The target was a bacterial dTDP-4-dehydrorhamnose 3,5-epimerase, an enzyme of rhamnose biosynthesis, and the binder was a nanobody.

Target sequence: MKEKEFGQDEGKKVVNNVILKTNIFDIKIHPLKKISDQRGMVMHMLRCDTSHFSKFGEVYFSTIKENATKAWKKHLFMTQNLAVPVGKIKLVCFDDRKNSFSYGLIDEIYLGIEHFYLVTVPPLIWYGFQGIGACESLIANCTDMPHDPNEVVRKSESDESIPYKWF

Starting nanobody: QVQLQESGGGLVQAGGSLRLSCAASGNPFDFRVMGWYRQAPGKEREFVAAILRGGISGYADSVKGRFTISRDNAKNTVYLQMNSLKPEDTAVYYCASSSGGYWGQGTQVTVSS

The site consisted mostly of target loops, with hydrophobic residues such as Phe25, Leu76, Phe77, Pro123 and Leu124 among charged ones such as Lys55, Lys98 and Asp144. Residues are numbered sequentially along each chain, not by an antibody scheme. Every structure and binding outcome here was computed, not measured.

## Mutant 1: Ile56 to Phe

My read on Ile56 to Phe was a large predicted loss of affinity. In CDR2, the binder's Ile56 had rested against the target's Phe25, Arg97 and Ser100. The mutant gave no reliable pose, so its contacts were unknown, but a broad ring may have fitted poorly where a compact, branched side chain had sat.

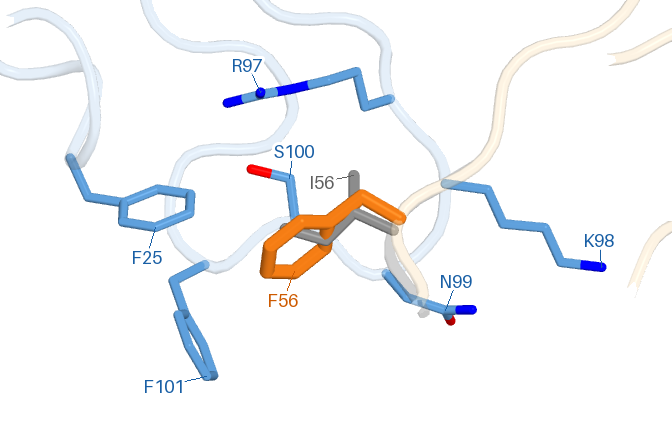
Ile56 to Phe near the target's Phe25, Arg97 and Ser100, with the old side chain gray, the new one orange and target residues blue. In every panel, a dashed line is a polar contact in that particular model; the text goes by what most predictions agree on, which may be fewer bonds.

## Mutant 2: Phe29 to Asp

Engineered into the running best, Phe29 to Asp loosened predicted binding. The CDR1 ring had lain against the target's Ser54 and Lys55, whereas aspartate only grazed Ser54, and the pose shifted.

The binder's Arg32 exchanged its salt bridge with target Asp144 for a hydrogen bond to the backbone of target Ser51. Binder Tyr102 met target Lys55, but binder Tyr37 lost its packing on target Leu76 and its hydrogen bond to the backbone of target Asn150. The ring had probably helped hold the nanobody in position.

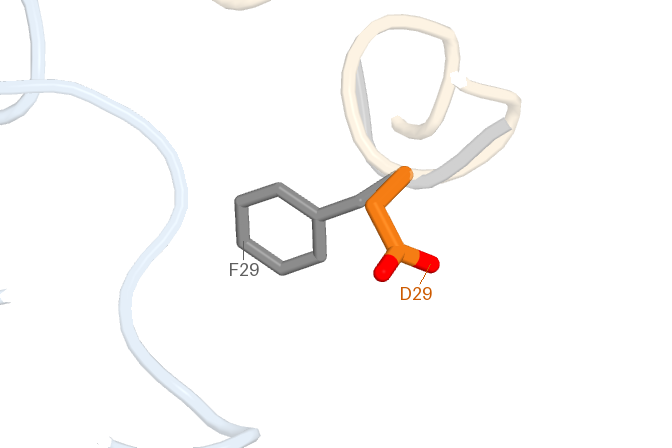
Phe29 to Asp, with the old binder laid onto the new pose and no target residue close enough to draw.

## Mutant 3: Gly55 to Glu

The Gly55 to Glu mutant was predicted to have lower affinity. This CDR2 glycine had only brushed the target's Lys98 and Asn99, and the mutant could not be placed with confidence. Such light contact explained little, though the loop may have needed glycine's backbone freedom.

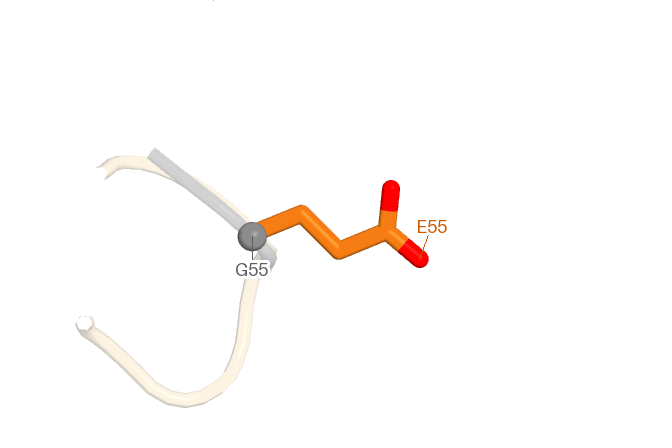
Gly55 to Glu, laid onto the earlier pose, with no target residue close enough to draw.

## Mutant 4: Positions 30, 50, 57 and 100

In simulations, the mutant combining Asp30 to Ser, Ala50 to Arg, Ser57 to Leu and Gly100 to Ala bound far less favorably than the running best. In CDR2, Ala50 had packed against target Leu124, and Ser57 had made a backbone-to-backbone hydrogen bond with target Lys98. The binder's Asp30 and Gly100 had no stable contacts. No dependable pose emerged. A long, charged arginine beside a leucine was a plausible problem, but no change was isolated.

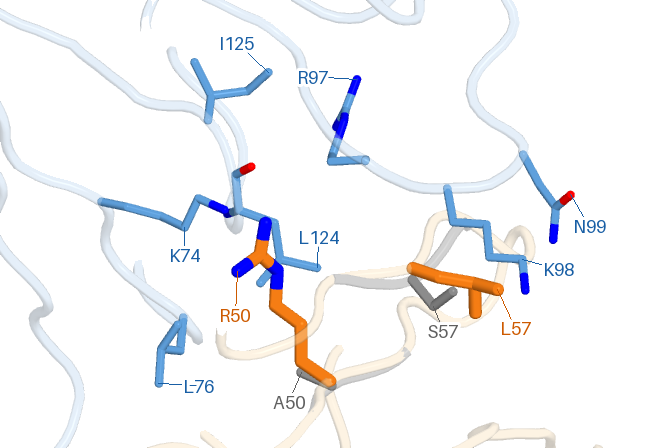
Ala50 to Arg and Ser57 to Leu, laid onto the earlier pose, near the target's Leu76, Lys98 and Leu124.

## Mutant 5: Val33 to Asn

I read Val33 to Asn as a probable loss in computed affinity. This CDR1 valine had nestled against the target's Phe77 and Pro123, and the mutant's placement was uncertain. Those nonpolar side chains offer no hydrogen bonds, so an amide probably would have given up water with little in return.

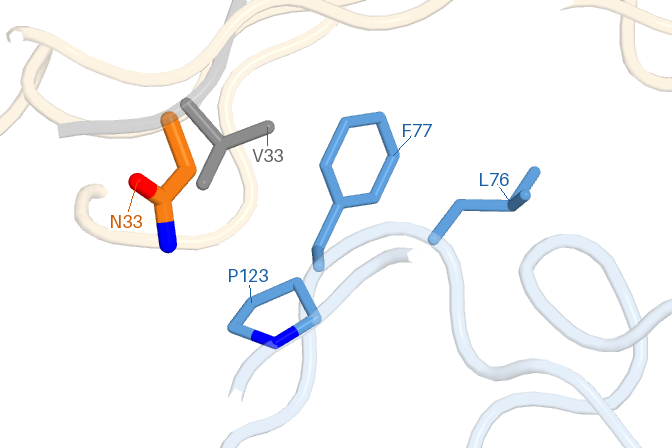
Val33 to Asn near the target's Leu76, Phe77 and Pro123.

## Mutant 6: Gly58 to Ser

Introduced into the running best, Gly58 to Ser tightened predicted binding. The CDR2 glycine had made only glancing contact with target Leu124. Serine packed against that leucine and hydrogen-bonded to target Lys74. A small polar side chain apparently suited this boundary between hydrophobic and charged surface. This mutant became the running best, and Ser58 was carried forward.

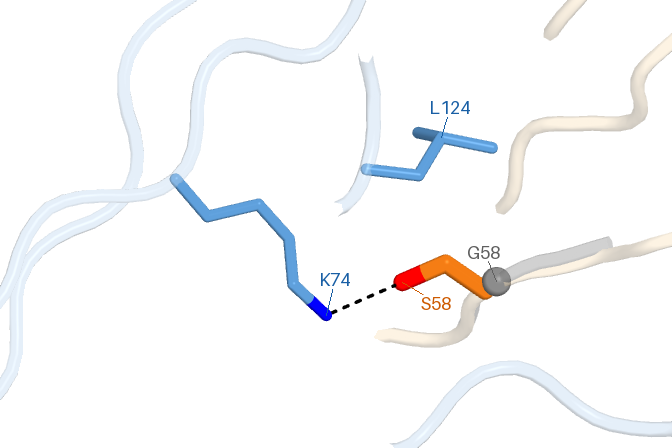
Gly58 to Ser beside the target's Lys74 and Leu124.

## Mutant 7: Ser99 to Asn

The Ser99 to Asn mutant was predicted to have much lower affinity. The binder's Ser99, in CDR3, had no lasting target contact, and the mutant yielded no trustworthy pose. Contacts therefore did not explain the loss, though the loop may have had little room for a larger residue.

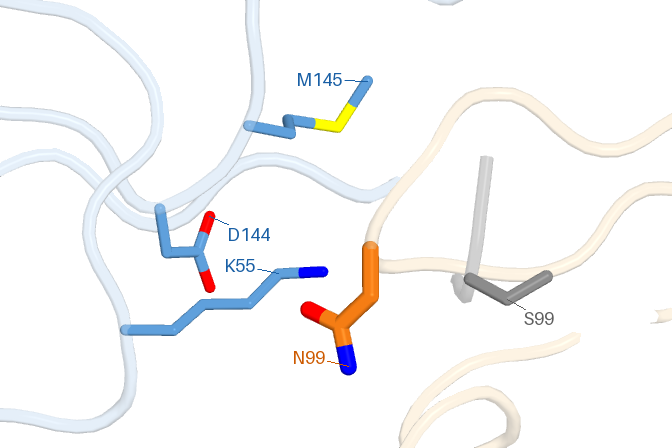
Ser99 to Asn near the target's Lys55, Asp144 and Met145.

## Mutant 8: Gly101 to Glu

In the modelled complex, Gly101 to Glu bound far less favorably than the running best. The glycine had not engaged the target consistently, and the mutant had no reliable placement. Target Lys55 lay nearby, but an opposite charge was evidently not enough in this version of CDR3.

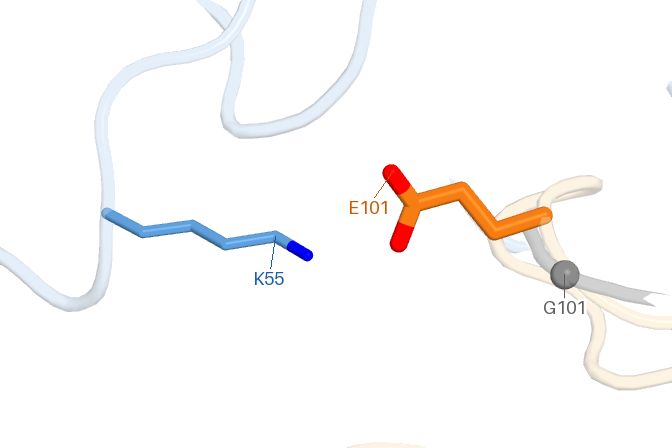
Gly101 to Glu, laid onto the earlier pose, near the target's Lys55.

## Mutant 9: Ala50 to Asp

My reading of Ala50 to Asp was a steep drop in predicted affinity. The alanine's methyl group had sat against target Leu124, and no convincing pose was found with aspartate. Burying a charge on hydrophobic surface was a likely cost, consistent with the arginine in mutant 4.

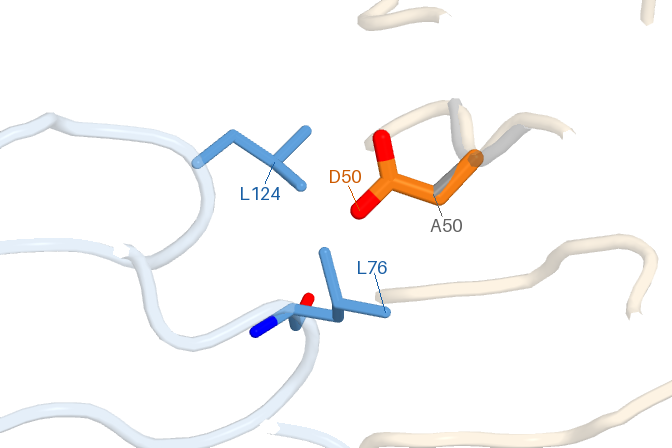
Ala50 to Asp, laid onto the earlier pose, near the target's Leu76 and Leu124.

## Mutant 10: Positions 54, 99, 100 and 101

Built into the running best together, Gly54 to Ser, Ser99 to Gly, Gly100 to Leu and Gly101 to Glu greatly tightened predicted binding. None of these binder positions had held a steady contact, and position 54 in CDR2 still did not. In CDR3, however, Gly99 now skimmed the target's Phe77 and Met145, Leu100 packed against its Phe77, Asn150 and Glu151, and Glu101 formed a salt bridge with its Lys55.

Elsewhere, binder Ala50 switched from target Leu124 to Phe77, while the framework's Tyr37 and Phe47 lost contact with target Leu76 and Val153, respectively.

Glu101 alone had fared badly, so its effect depended on the accompanying changes. Perhaps Gly99 let the loop bend while Leu100 anchored it, but no single change could be credited. All four were carried forward in the new running best.

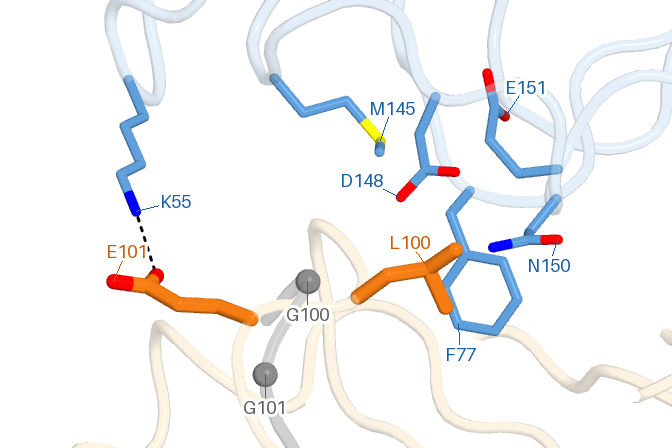
Gly100 to Leu and Gly101 to Glu near the target's Lys55, Phe77, Asn150 and Glu151.

## Mutant 11: Positions 35, 52, 97 and 100

The combination of Gly35 to Val, Leu52 to Pro, Ser97 to Phe and Leu100 to Arg was predicted to lower affinity sharply. The binder's Gly35 and Ser97 had lightly touched target Phe77, Leu100 had packed against it, and Leu52 had covered target Pro123 and Leu124. The pose became uncertain. Crowding around Phe77, or proline distorting CDR2, could each have contributed.

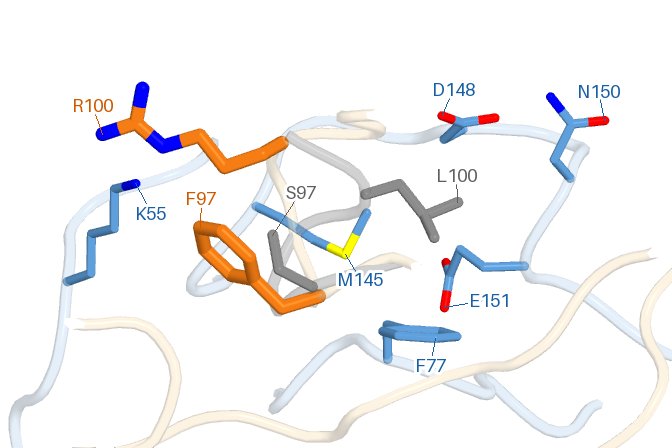
Leu100 to Arg and Ser97 to Phe, laid onto the earlier pose, near the target's Phe77, Asn150 and Glu151.

## Mutant 12: Positions 29, 56, 58 and 99

In simulations, Phe29 to Leu, Ile56 to Leu, Ser58 to Gly and Gly99 to Ser together bound much less favorably than the running best. No credible pose resulted. The mutant removed the hydroxyl available to target Lys74 and reshaped the side chains that had met target Lys55 and Phe25. It also restored a side chain near target Phe77. Losing Ser58 probably hurt, given mutant 6, but the other effects could not be separated.

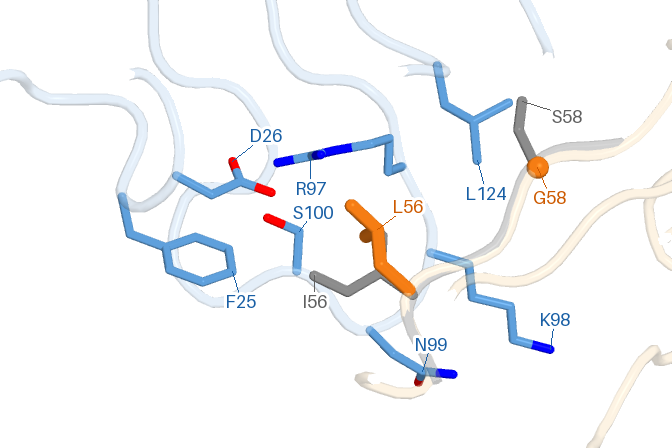
Ile56 to Leu and Ser58 to Gly, laid onto the earlier pose, near the target's Phe25, Arg97 and Leu124.

## Mutant 13: Positions 29, 53, 56 and 99

I read Phe29 to Tyr, Arg53 to Trp, Ile56 to Gly and Gly99 to Ser as a large combined loss of predicted affinity. The complex could not be modelled confidently. Binder Arg53 had lacked a stable partner and tyrosine kept a ring at position 29, but glycine removed the side chain that had met target Phe25, Arg97 and Ser100. That deletion was one suspect, as was the return of serine to CDR3.

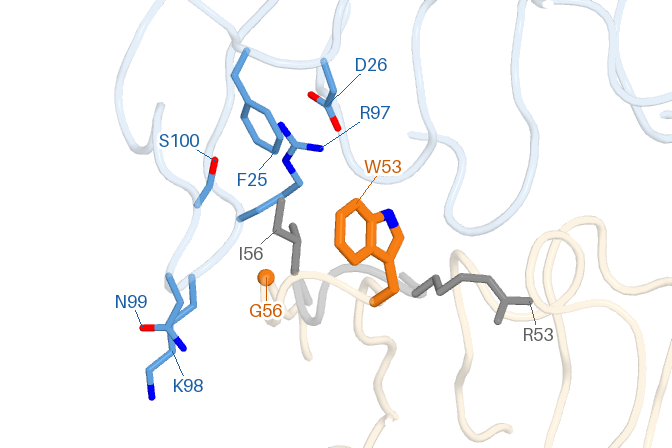
Ile56 to Gly and Arg53 to Trp near the target's Phe25, Arg97 and Ser100.

## Mutant 14: Ser98 to Ala

Placed in the running best, Ser98 to Ala greatly loosened predicted binding. Both residues at this CDR3 position only grazed target Phe77, although binder Ala50 lost its packing on that ring. So small a difference hardly explained the outcome. The serine hydroxyl may have supported the loop's shape.

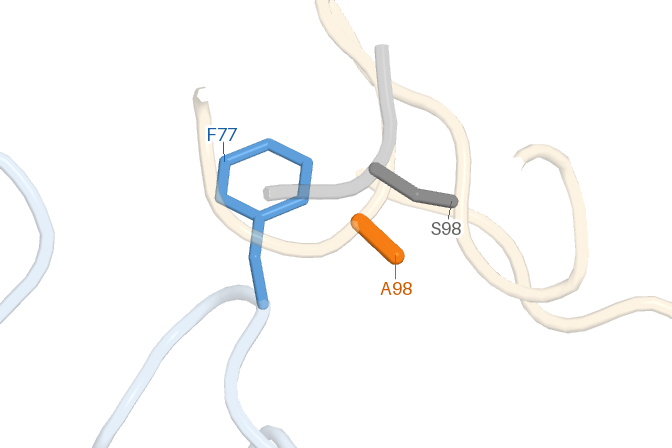
Ser98 to Ala beside the target's Phe77.

## Mutant 15: Positions 29, 50, 52 and 57

The mutant carrying Phe29 to Trp, Ala50 to Ser, Leu52 to Trp and Ser57 to Asp was predicted to have far lower affinity. It produced no dependable pose. Tryptophans may have overfilled the spaces by target Lys55 and Pro123, while serine made the contact with target Phe77 more polar. Binder Ser57 had bonded to target Lys98 through the backbone, so aspartate offered no assured gain. The cause remained unresolved.

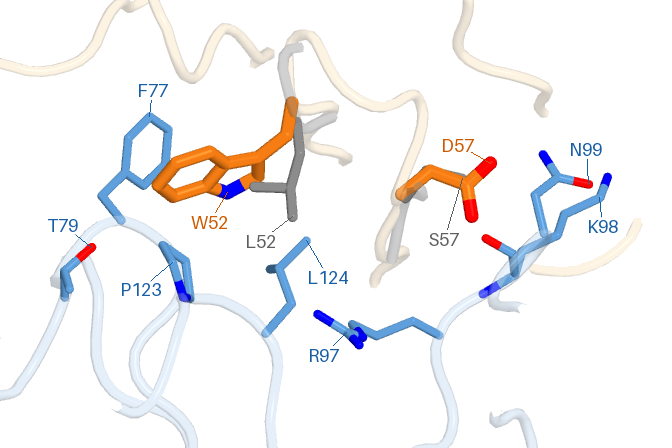
Leu52 to Trp and Ser57 to Asp, laid onto the earlier pose, near the target's Lys98, Pro123 and Leu124.

## What the predictions favored

The best design overall was mutant 10, carrying Gly54 to Ser, Gly58 to Ser, Ser99 to Gly, Gly100 to Leu and Gly101 to Glu. Its predicted binding far exceeded that of the starting nanobody, though the modelled interface was only moderately confident.

Final nanobody: QVQLQESGGGLVQAGGSLRLSCAASGNPFDFRVMGWYRQAPGKEREFVAAILRSGISSYADSVKGRFTISRDNAKNTVYLQMNSLKPEDTAVYYCASSGLEYWGQGTQVTVSS

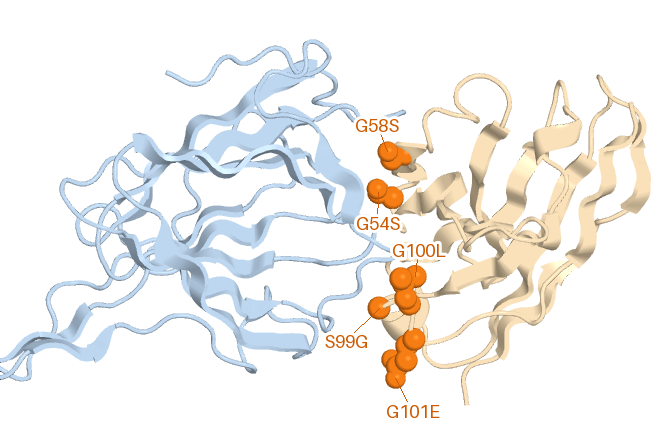
The final complex, with the target pale blue, the binder pale orange and the side chains that differ from the start as orange spheres.

The predictions favored nonpolar side chains of modest size over the target's Phe77, Pro123 and Leu124, supplied by the binder's Val33, Ala50, Leu52 and Leu100. Binder Phe29 met target Ser54 and Lys55, and branched Ile56 met target Phe25. The framework's Tyr37 and Phe47, which were never varied, lay against target Phe77 and Leu76.

Around this packing, the predictions favored a small hydroxyl at binder position 58 for target Lys74. Binder Arg32 kept its salt bridge to target Asp144, and Ser57 its backbone bond to target Lys98. Glu101 paired with target Lys55, but was favored only alongside the other changes of mutant 10.

The models disfavored charge at binder positions 29, 50 and 55, a polar amide at 33, a ring at 56, asparagine at 99 and loss of the hydroxyl at 98.